The target is a bacterial DUF4397 domain-containing protein.

Target sequence: MTITQIKVTKADNELFLIASTARGSSELLHYKSGGNKPVDVTIYPSVILAPGTYSLTMVGVNWGGPSAYEVIVTEDDTDTPYSGGSSSGSVGVDWTQTISINI

Starting binder, a nanobody numbered sequentially along its chain: QVQLVETGGGLVQAGGSLRLSCAASGNIFGAIIQGWYRQAPGKQRELVAAILVFGRPAYADSVQGRFTISRDNAKNAVYLQMNSLTPEDTAVYFCNALMPGPFDDDKAYEYWGQGTQVTVSS

Folding the sequences together gives this model.
Amino acid sequence: MTITQIKVTKADNELFLIASTARGSSELLHYKSGGNKPVDVTIYPSVILAPGTYSLTMVGVNWGGPSAYEVIVTEDDTDTPYSGGSSSGSVGVDWTQTISINI
Amino acid sequence: QVQLVETGGGLVQAGGSLRLSCAASGNIFGAIIQGWYRQAPGKQRELVAAILVFGRPAYADSVQGRFTISRDNAKNAVYLQMNSLTPEDTAVYFCNALMPGPFDDDKAYEYWGQGTQVTVSS
């Protein structure tokens, strides 16, 4: 799937977006929520990444309380949401999602 | 297969410093994120510090400014420098690595060390 846009709408508390190949990885986004404001971050991966196939890994980190993450990936004008989180309040990585993307 | 081994724990007086080391054996190349967790008596294990391959480190608020995570790729090792220690830092410290899954797998895989005890006396 050829990706045109990645939008983050939830990142409570911290979210990493990482693009990887067999030869290495690149950070697309490192976002830490500042509190009670809505998250509205958009990135255009083709500005950052050369054409090719990548593994996109989404990592959510919770520092306390409930967590929530939402990443919307746009392919050919079709939006696919990826979401996660927990009500448990465990401190650490509590969400991972990996997908294959083309740029 | 990845194995992680922590060293550098011990007994230290309040205000002191320790440096923890986490050596990896096996193929750790491509790790997404590496980190240090701790578990104090009667508490849940919690993330203390995390580091990406080329990204910024992240820290729990309780250790910000006192602890520094670093990575030495040539030695296949991650370190936690702990300064200005207090008795509240007493815990078993575990290193952790998150590895990517195979293509078409929606998971990442965690690897844990056995832990090293840090005891801070008043």
């Amino acid at each position: 799937m050829t990706i045109t846009q990645i939008k983050v709408t939830k990142a409570d508390n911290e979210l990493f977006l990482i693009a990887s190949t067999a030869r290495g990885s690149s950070e697309l986004l490192h976002y830490k929520s500042g509190g009670n404001k809505p998250v509205d971050v958009t990135i255009y991966p083709s500005v950052i990444l050369a054409p090719g196939t990548y593994s996109l890994t989404m990592v959510g980190v919770n520092w306390g309380g409930p967590s929530a993450y939402e990443v919307i990936v746009t392919e050919d004008d079709t939006d696919t949401p990826y979401s996660g989180g927990s009500s448990s309040g465990s401190v650490g990585v509590d969400w991972t999602q990996t997908i294959s993307i083309n740029i | 297969q990845v194995q992680l081994v922590e060293t550098g724990g011990g007994l230290v007086q309040a205000g002191g410093s320790l440096r923890l080391s986490c050596a990896a054996s096996g193929n750790i190349f491509g790790a997404i994120i590496q980190g240090w967790y701790r578990q104090a008596p009667g508490k849940q294990r919690e993330l203390v510090a995390a580091i990406l391959v080329f990204g910024r480190p992240a820290y729990a608020d309780s250790v910000q400014g006192r602890f520094t995570i670093s990575r030495d790729n040539a030695k296949n090792a991650v370190y936690l420098q702990m300064n200005s220690l207090t008795p509240e830092d007493t815990a078993v410290y575990f290193c952790n690595a998150l590895m990517p899954g195979p293509f078409d797998d929606d998971k990442a895989y965690e690897y844990w060390g056995q832990g090293t005890q840090v005891t801070v006396s008043s």

All structures and binding outcomes here are computed predictions, with no experiment behind them.

Does the variant with I32→A, G55→R and F103→Y show enhanced affinity over the starting binder? No, predicted affinity is diminished. In CDR1, I32 packs against the target's I18 and T57, while G55 in CDR2 only brushes target E27, and F103 in CDR3 grazes target T53 and S100. The variant cannot be placed reliably on the target. Alanine may leave a gap where isoleucine sat, but the three substitutions cannot be judged separately.

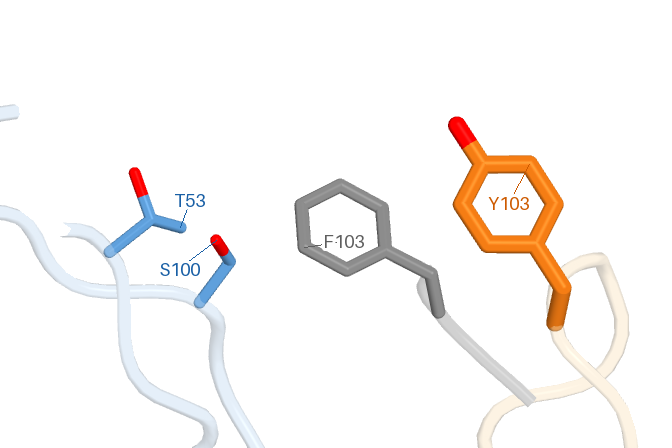
F103→Y near target T53 and S100, with the variant laid onto the earlier pose; close-ups show the old side chain gray, the new one orange and target residues blue. Dashes in these pictures mark polar contacts in a single prediction; a bond that most other predictions lack is treated as absent in the text.

Is it worth trying R56→I, F103→A and E110→S on the starting binder? Not for binding, as no change is expected. R56 in CDR2 packs against and hydrogen-bonds to the target's H30, whereas isoleucine only skims H30 and E27. A103 loses the faint touch of phenylalanine, and neither residue at binder position 110 holds a contact. The arginine's hydrogen bond seems dispensable in this combination. The parent sequence, meaning the best so far, stays the same.

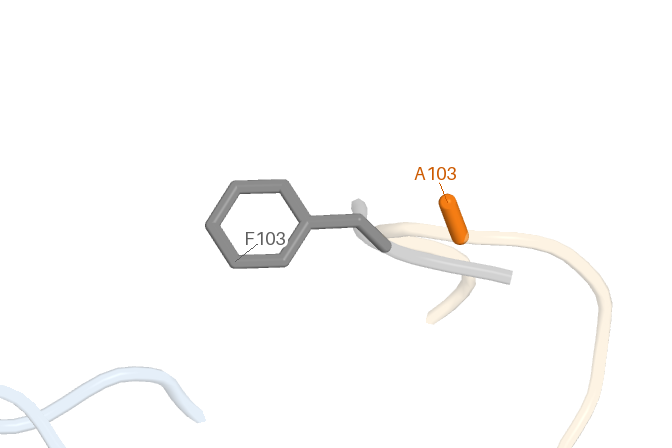
F103→A, with the old binder laid onto the new pose and no target residue close enough to draw.

Are G55→V, R56→L and L98→H together a gain, a loss or a wash? A predicted loss. L98 in CDR3 rests on the target's V59 and T96, and R56 reaches target H30, but the variant has no dependable bound arrangement. A polar histidine may suit the surface around V59 poorly, and valine restricts a backbone that glycine left flexible. Any of the three could be responsible.

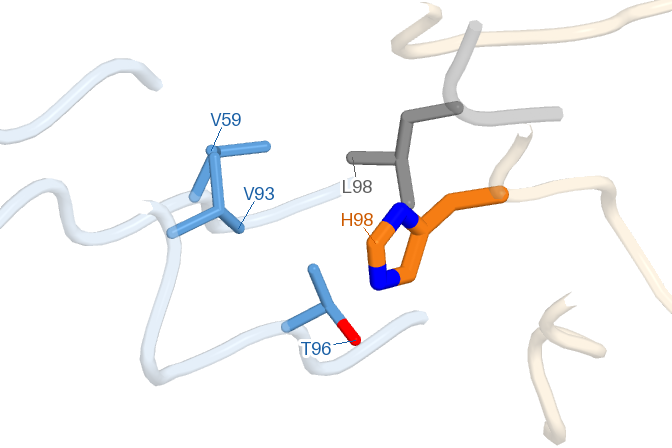
L98→H beside target V59, V93 and T96.

Does binding go up, go down or stay flat after E110→L? Down, in the prediction. E110 in CDR3 has no lasting contact with the target, yet with leucine there the complex is no longer modelled with confidence. The contacts do not explain this result.

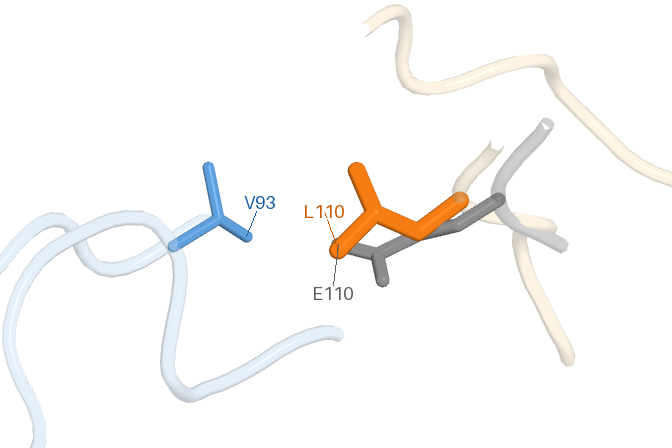
E110→L near target V93.

Could you tell me whether A58→I improves this binder's affinity? Yes, predicted affinity improves greatly. A58 in CDR2 hardly reaches the target's E14 and W63, whereas isoleucine packs against target F16 and W63. A larger, branched hydrocarbon plausibly fills space beside these aromatic rings that a methyl group leaves empty. Nearby, binder V53 settles against target S25 and binder R56 forms a salt bridge with target E27, although binder L52 lets go of target I18. This variant becomes the parent sequence.

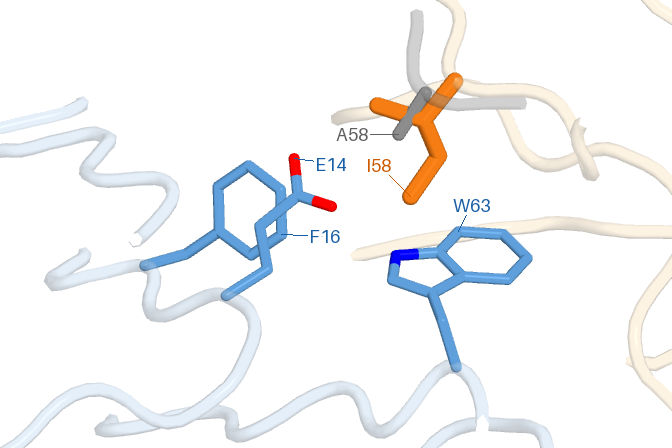
A58→I with target E14, F16 and W63.

Would you expect G55→N, L98→I and D106→S to destabilise the complex? No, it is predicted to be stabilised. In the parent sequence L98 now only grazes the target's T96, while I98 packs against target V93, a natural partner for an aliphatic side chain. Binder position 55 stays out of steady contact, and S106 brushes target Q97 and T98 as the aspartate did. Its neighbour D105 gains a backbone-to-backbone hydrogen bond with target T98. CDR3 may sit better along this strand, though no one substitution can claim the credit. All three are carried forward.

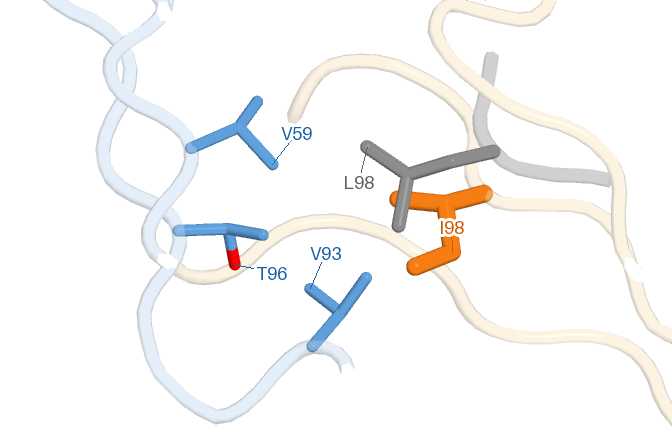
L98→I among target V59, V93 and T96.

Does the I32→Y variant show enhanced affinity over the new parent sequence? No, predicted affinity is sharply diminished. I32 lies against the target's I18 and T57, both on strands, and with tyrosine no convincing pose emerges. A long, rigid ring tipped with a hydroxyl is probably too much for a spot that accommodates a compact hydrocarbon.

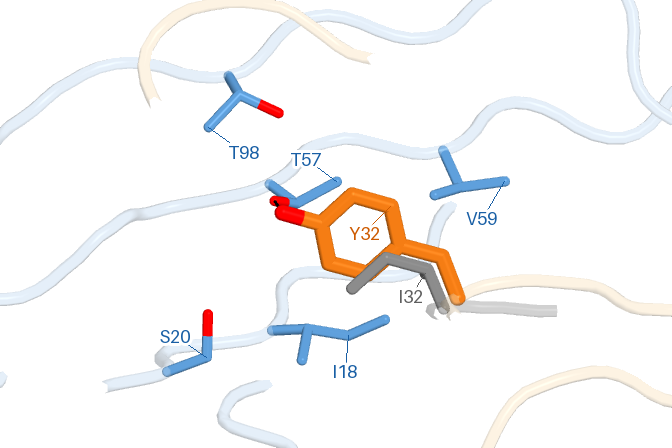
I32→Y with target I18, S20, T57, V59 and T98.

Would I58→E with I98→W be worth making? Probably not, since binding is predicted to fall steeply. In the parent sequence I58 nestles against the target's F16, V61 and W63, and I98 against target V93. The variant finds no reliable position. Glutamate would bring a charge into a nonpolar patch, and tryptophan would need far more room than isoleucine, so either could do the damage.

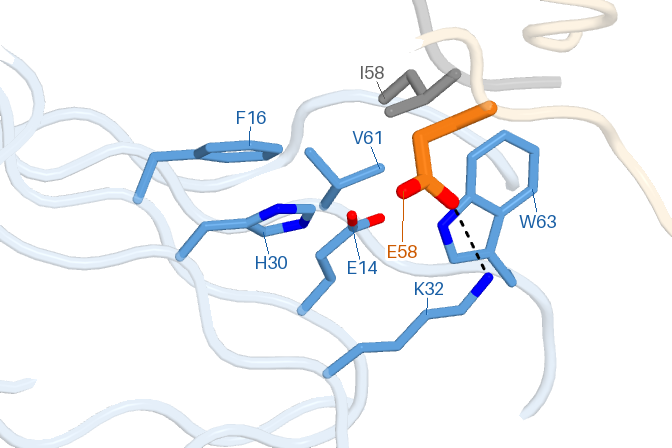
I58→E with target E14, F16, H30, K32, V61 and W63.

What about L52→K: gain, loss or wash? A large predicted loss. L52 in CDR2 leans on the target's F16, and the lysine variant cannot be docked with any certainty. Lysine's charged tip needs water or a polar partner, and covering it beside a phenyl ring is likely to be costly.

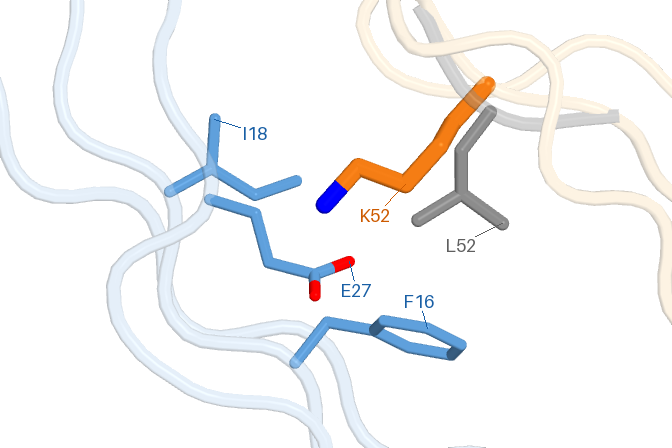
L52→K near target F16, I18 and E27, with the variant laid onto the earlier pose.

Is binding up, down or flat after I58→W? Far down, according to the prediction. Tryptophan keeps the contact with the target's W63 but loses those with F16 and V61. The binder's R56 also stops packing on target H30, and its A60 leaves target W63. CDR3 picks up contacts, with P100, G101 and F103 meeting target S20, S55 and T53 respectively, but these evidently do not compensate. Being hydrophobic seems insufficient at position 58, where shape matters too.

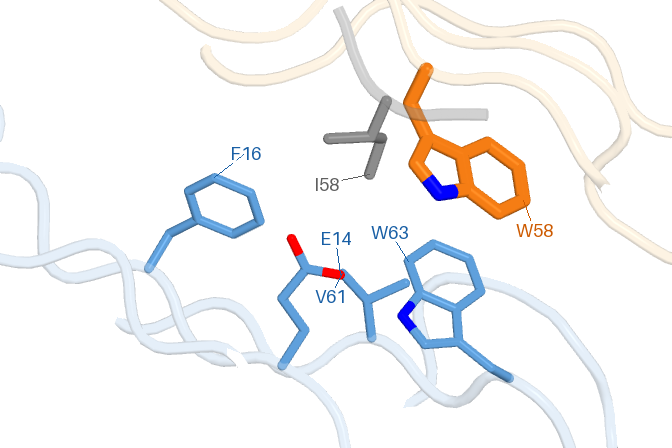
I58→W with target E14, F16, V61 and W63.

Can you say whether I58→V, S106→N and K107→Y improve affinity? They do not, and predicted affinity drops heavily. Valine, one carbon shorter than isoleucine, still packs on the target's F16 but no longer on V61 or W63. N106 only skims target W95, T96 and Q97, and Y107 loses the lysine's light touch on target T96. Backbone hydrogen bonds from binder D105 to target T98 and from binder A108 to target T96 also disappear. Two regions loosen at once, so the cost cannot be assigned to valine alone.

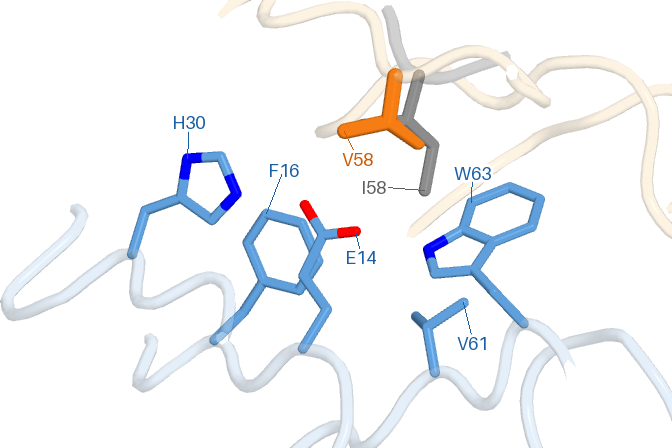
I58→V with target E14, F16, H30, V61 and W63.

Would you expect F54→H, I58→Y and G101→N to destabilise the complex? Yes, it is predicted to be strongly destabilised. F54 and G101 only brush the target's E27 and T98 respectively, so I58 is the only well-packed residue replaced. No trustworthy pose remains. Tyrosine may fit badly between target F16, V61 and W63, as tryptophan seemed to, although losing a flexible glycine in CDR3 could also matter.

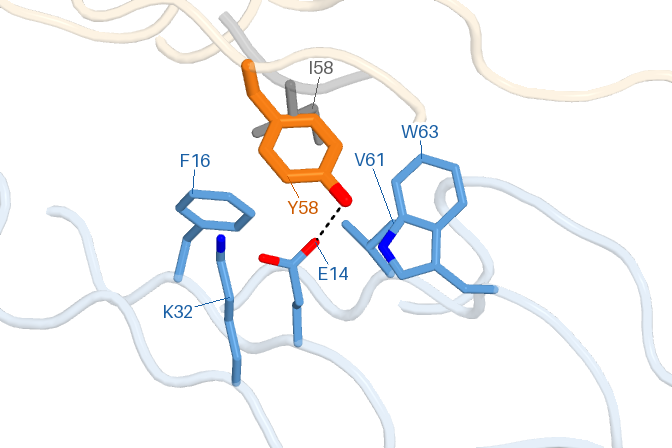
I58→Y with target E14, F16, K32, V61 and W63.

Does the variant with V53→L and F54→A show enhanced affinity over the parent sequence? Yes, predicted affinity is enhanced. V53 in CDR2 scarcely reaches the target's I18 and S25, while the longer leucine packs against both and extends to S26 and E27. Alanine gives up only the slight touch of F54 on target E27. Leucine's reach is the likelier explanation, but removing the neighbouring ring may help as well. Both substitutions join the parent sequence.

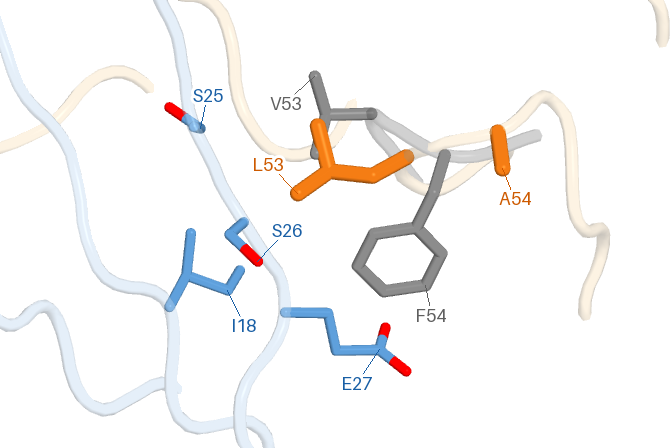
V53→L and F54→A near target I18, S25, S26 and E27, with the old binder laid onto the new pose.

Is the pair R56→I and A108→T worth adopting? Probably not, as binding is predicted to fall. Isoleucine trades the arginine's salt bridge with target E27 and hydrogen bond to target H30 for packing on target F16, I18 and E27. A108 in CDR3 packs on the target's T96 and hydrogen-bonds to it through the backbone, whereas threonine merely grazes it. The pose shifts: binder I33, L52 and L53 find new partners, but F29 leaves target R23, I32 leaves target I18 and L53 leaves target S25. Since R56→I appeared earlier in a neutral variant, the arginine's loss need not be the cause.

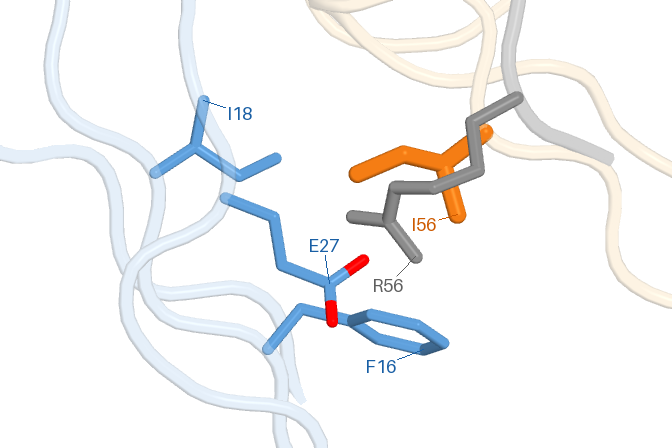
R56→I with target F16, I18 and E27, the old binder laid onto the new pose.

Do I32→W, P100→Y and D105→Q add up to a gain, a loss or a wash? A large loss is predicted. In the parent sequence I32 packs on the target's I18 and T57, P100 lies lightly over target S20, S55, T57 and T98, and D105 hydrogen-bonds to target Q97 and the backbone of T98. The variant has no credible placement. Tryptophan may crowd position 32 as tyrosine appeared to, but the two CDR3 substitutions could equally disturb that loop.

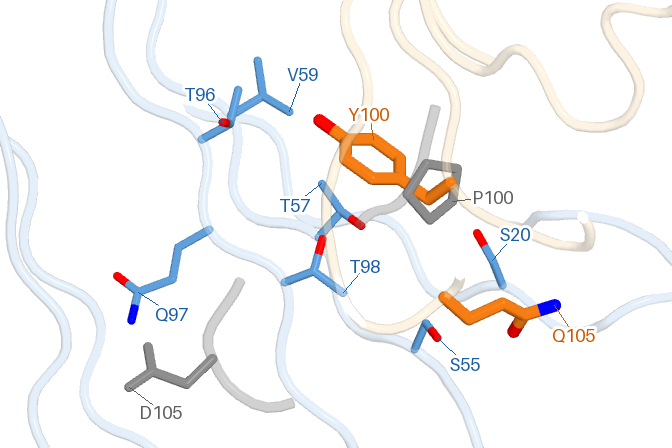
D105→Q and P100→Y near target S20, T57, Q97 and T98, with the variant laid onto the earlier pose.

Is binding up, down or flat after A108→T alone? Down, as modelled. Threonine still packs on the target's T96 and adds a hydrogen bond to target T98, but the backbone bond to T96 is lost. So are binder G101's backbone bond to target T98 and the CDR1 packing of F29 on target R23 and I33 on target V59. The branched side chain may nudge CDR3 out of place, which could also account for the loss when it accompanied R56→I.

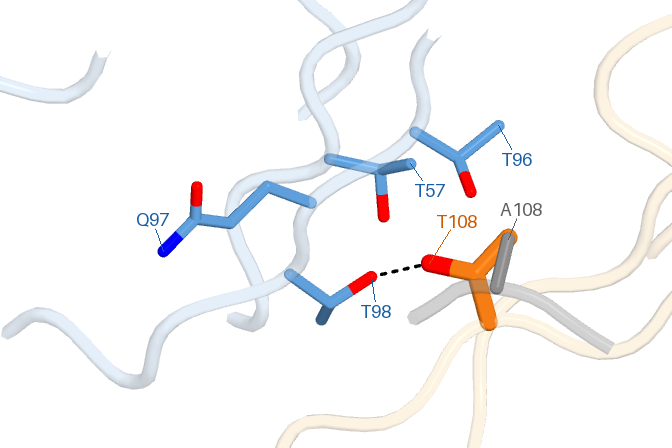
A108→T with target T57, T96, Q97 and T98.

The best design overall carries V53→L, F54→A, G55→N, A58→I, L98→I and D106→S. It has a confidently modelled interface and is predicted to bind far better than the starting binder.

Final sequence: QVQLVETGGGLVQAGGSLRLSCAASGNIFGAIIQGWYRQAPGKQRELVAAILLANRPIYADSVQGRFTISRDNAKNAVYLQMNSLTPEDTAVYFCNAIMPGPFDDSKAYEYWGQGTQVTVSS

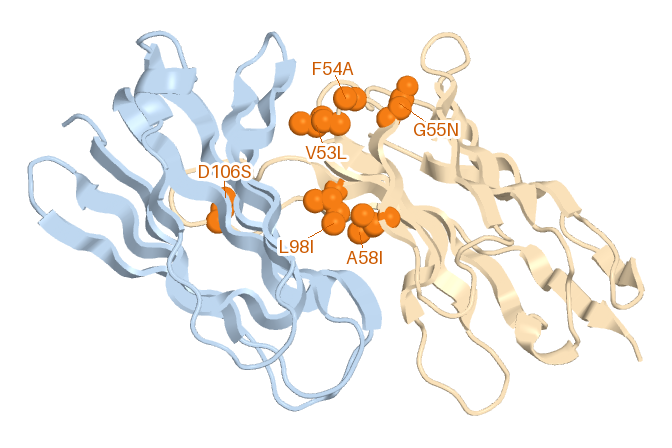
The whole final complex, with the target pale blue, the binder pale orange and side chains that differ from the start as orange spheres.

Against this target, the predictions favor well-fitted aliphatic side chains on the exposed strands. The clearest case is isoleucine at binder position 58, against target F16 and W63: alanine appears too small and tryptophan too bulky, and variants containing valine, glutamate or tyrosine there also fare poorly. Binder I32 covers target I18 and T57, and L52 covers target F16. Binder L53 along target S25 to E27 and I98 on target V93 suit the same pattern, though each arrived with other substitutions.

The binder's framework contributes too, with Y37, E46 and L47 holding the target's V91 to V93 stretch and L47 and A60 resting on target W63, but these positions were never varied. Polar contacts complete the interface. Binder R56 pairs with target E27 and H30, although it is not shown to be essential, and CDR3 hydrogen-bonds along target T96 to S100, largely through backbone atoms, with a small alanine preferred over threonine at position 108.

The predictions argue against large rings at binder positions 32 and 58, a charge such as lysine at 52, leucine at 110, and substitutions that trade CDR3's backbone hydrogen bonds for a new side-chain contact.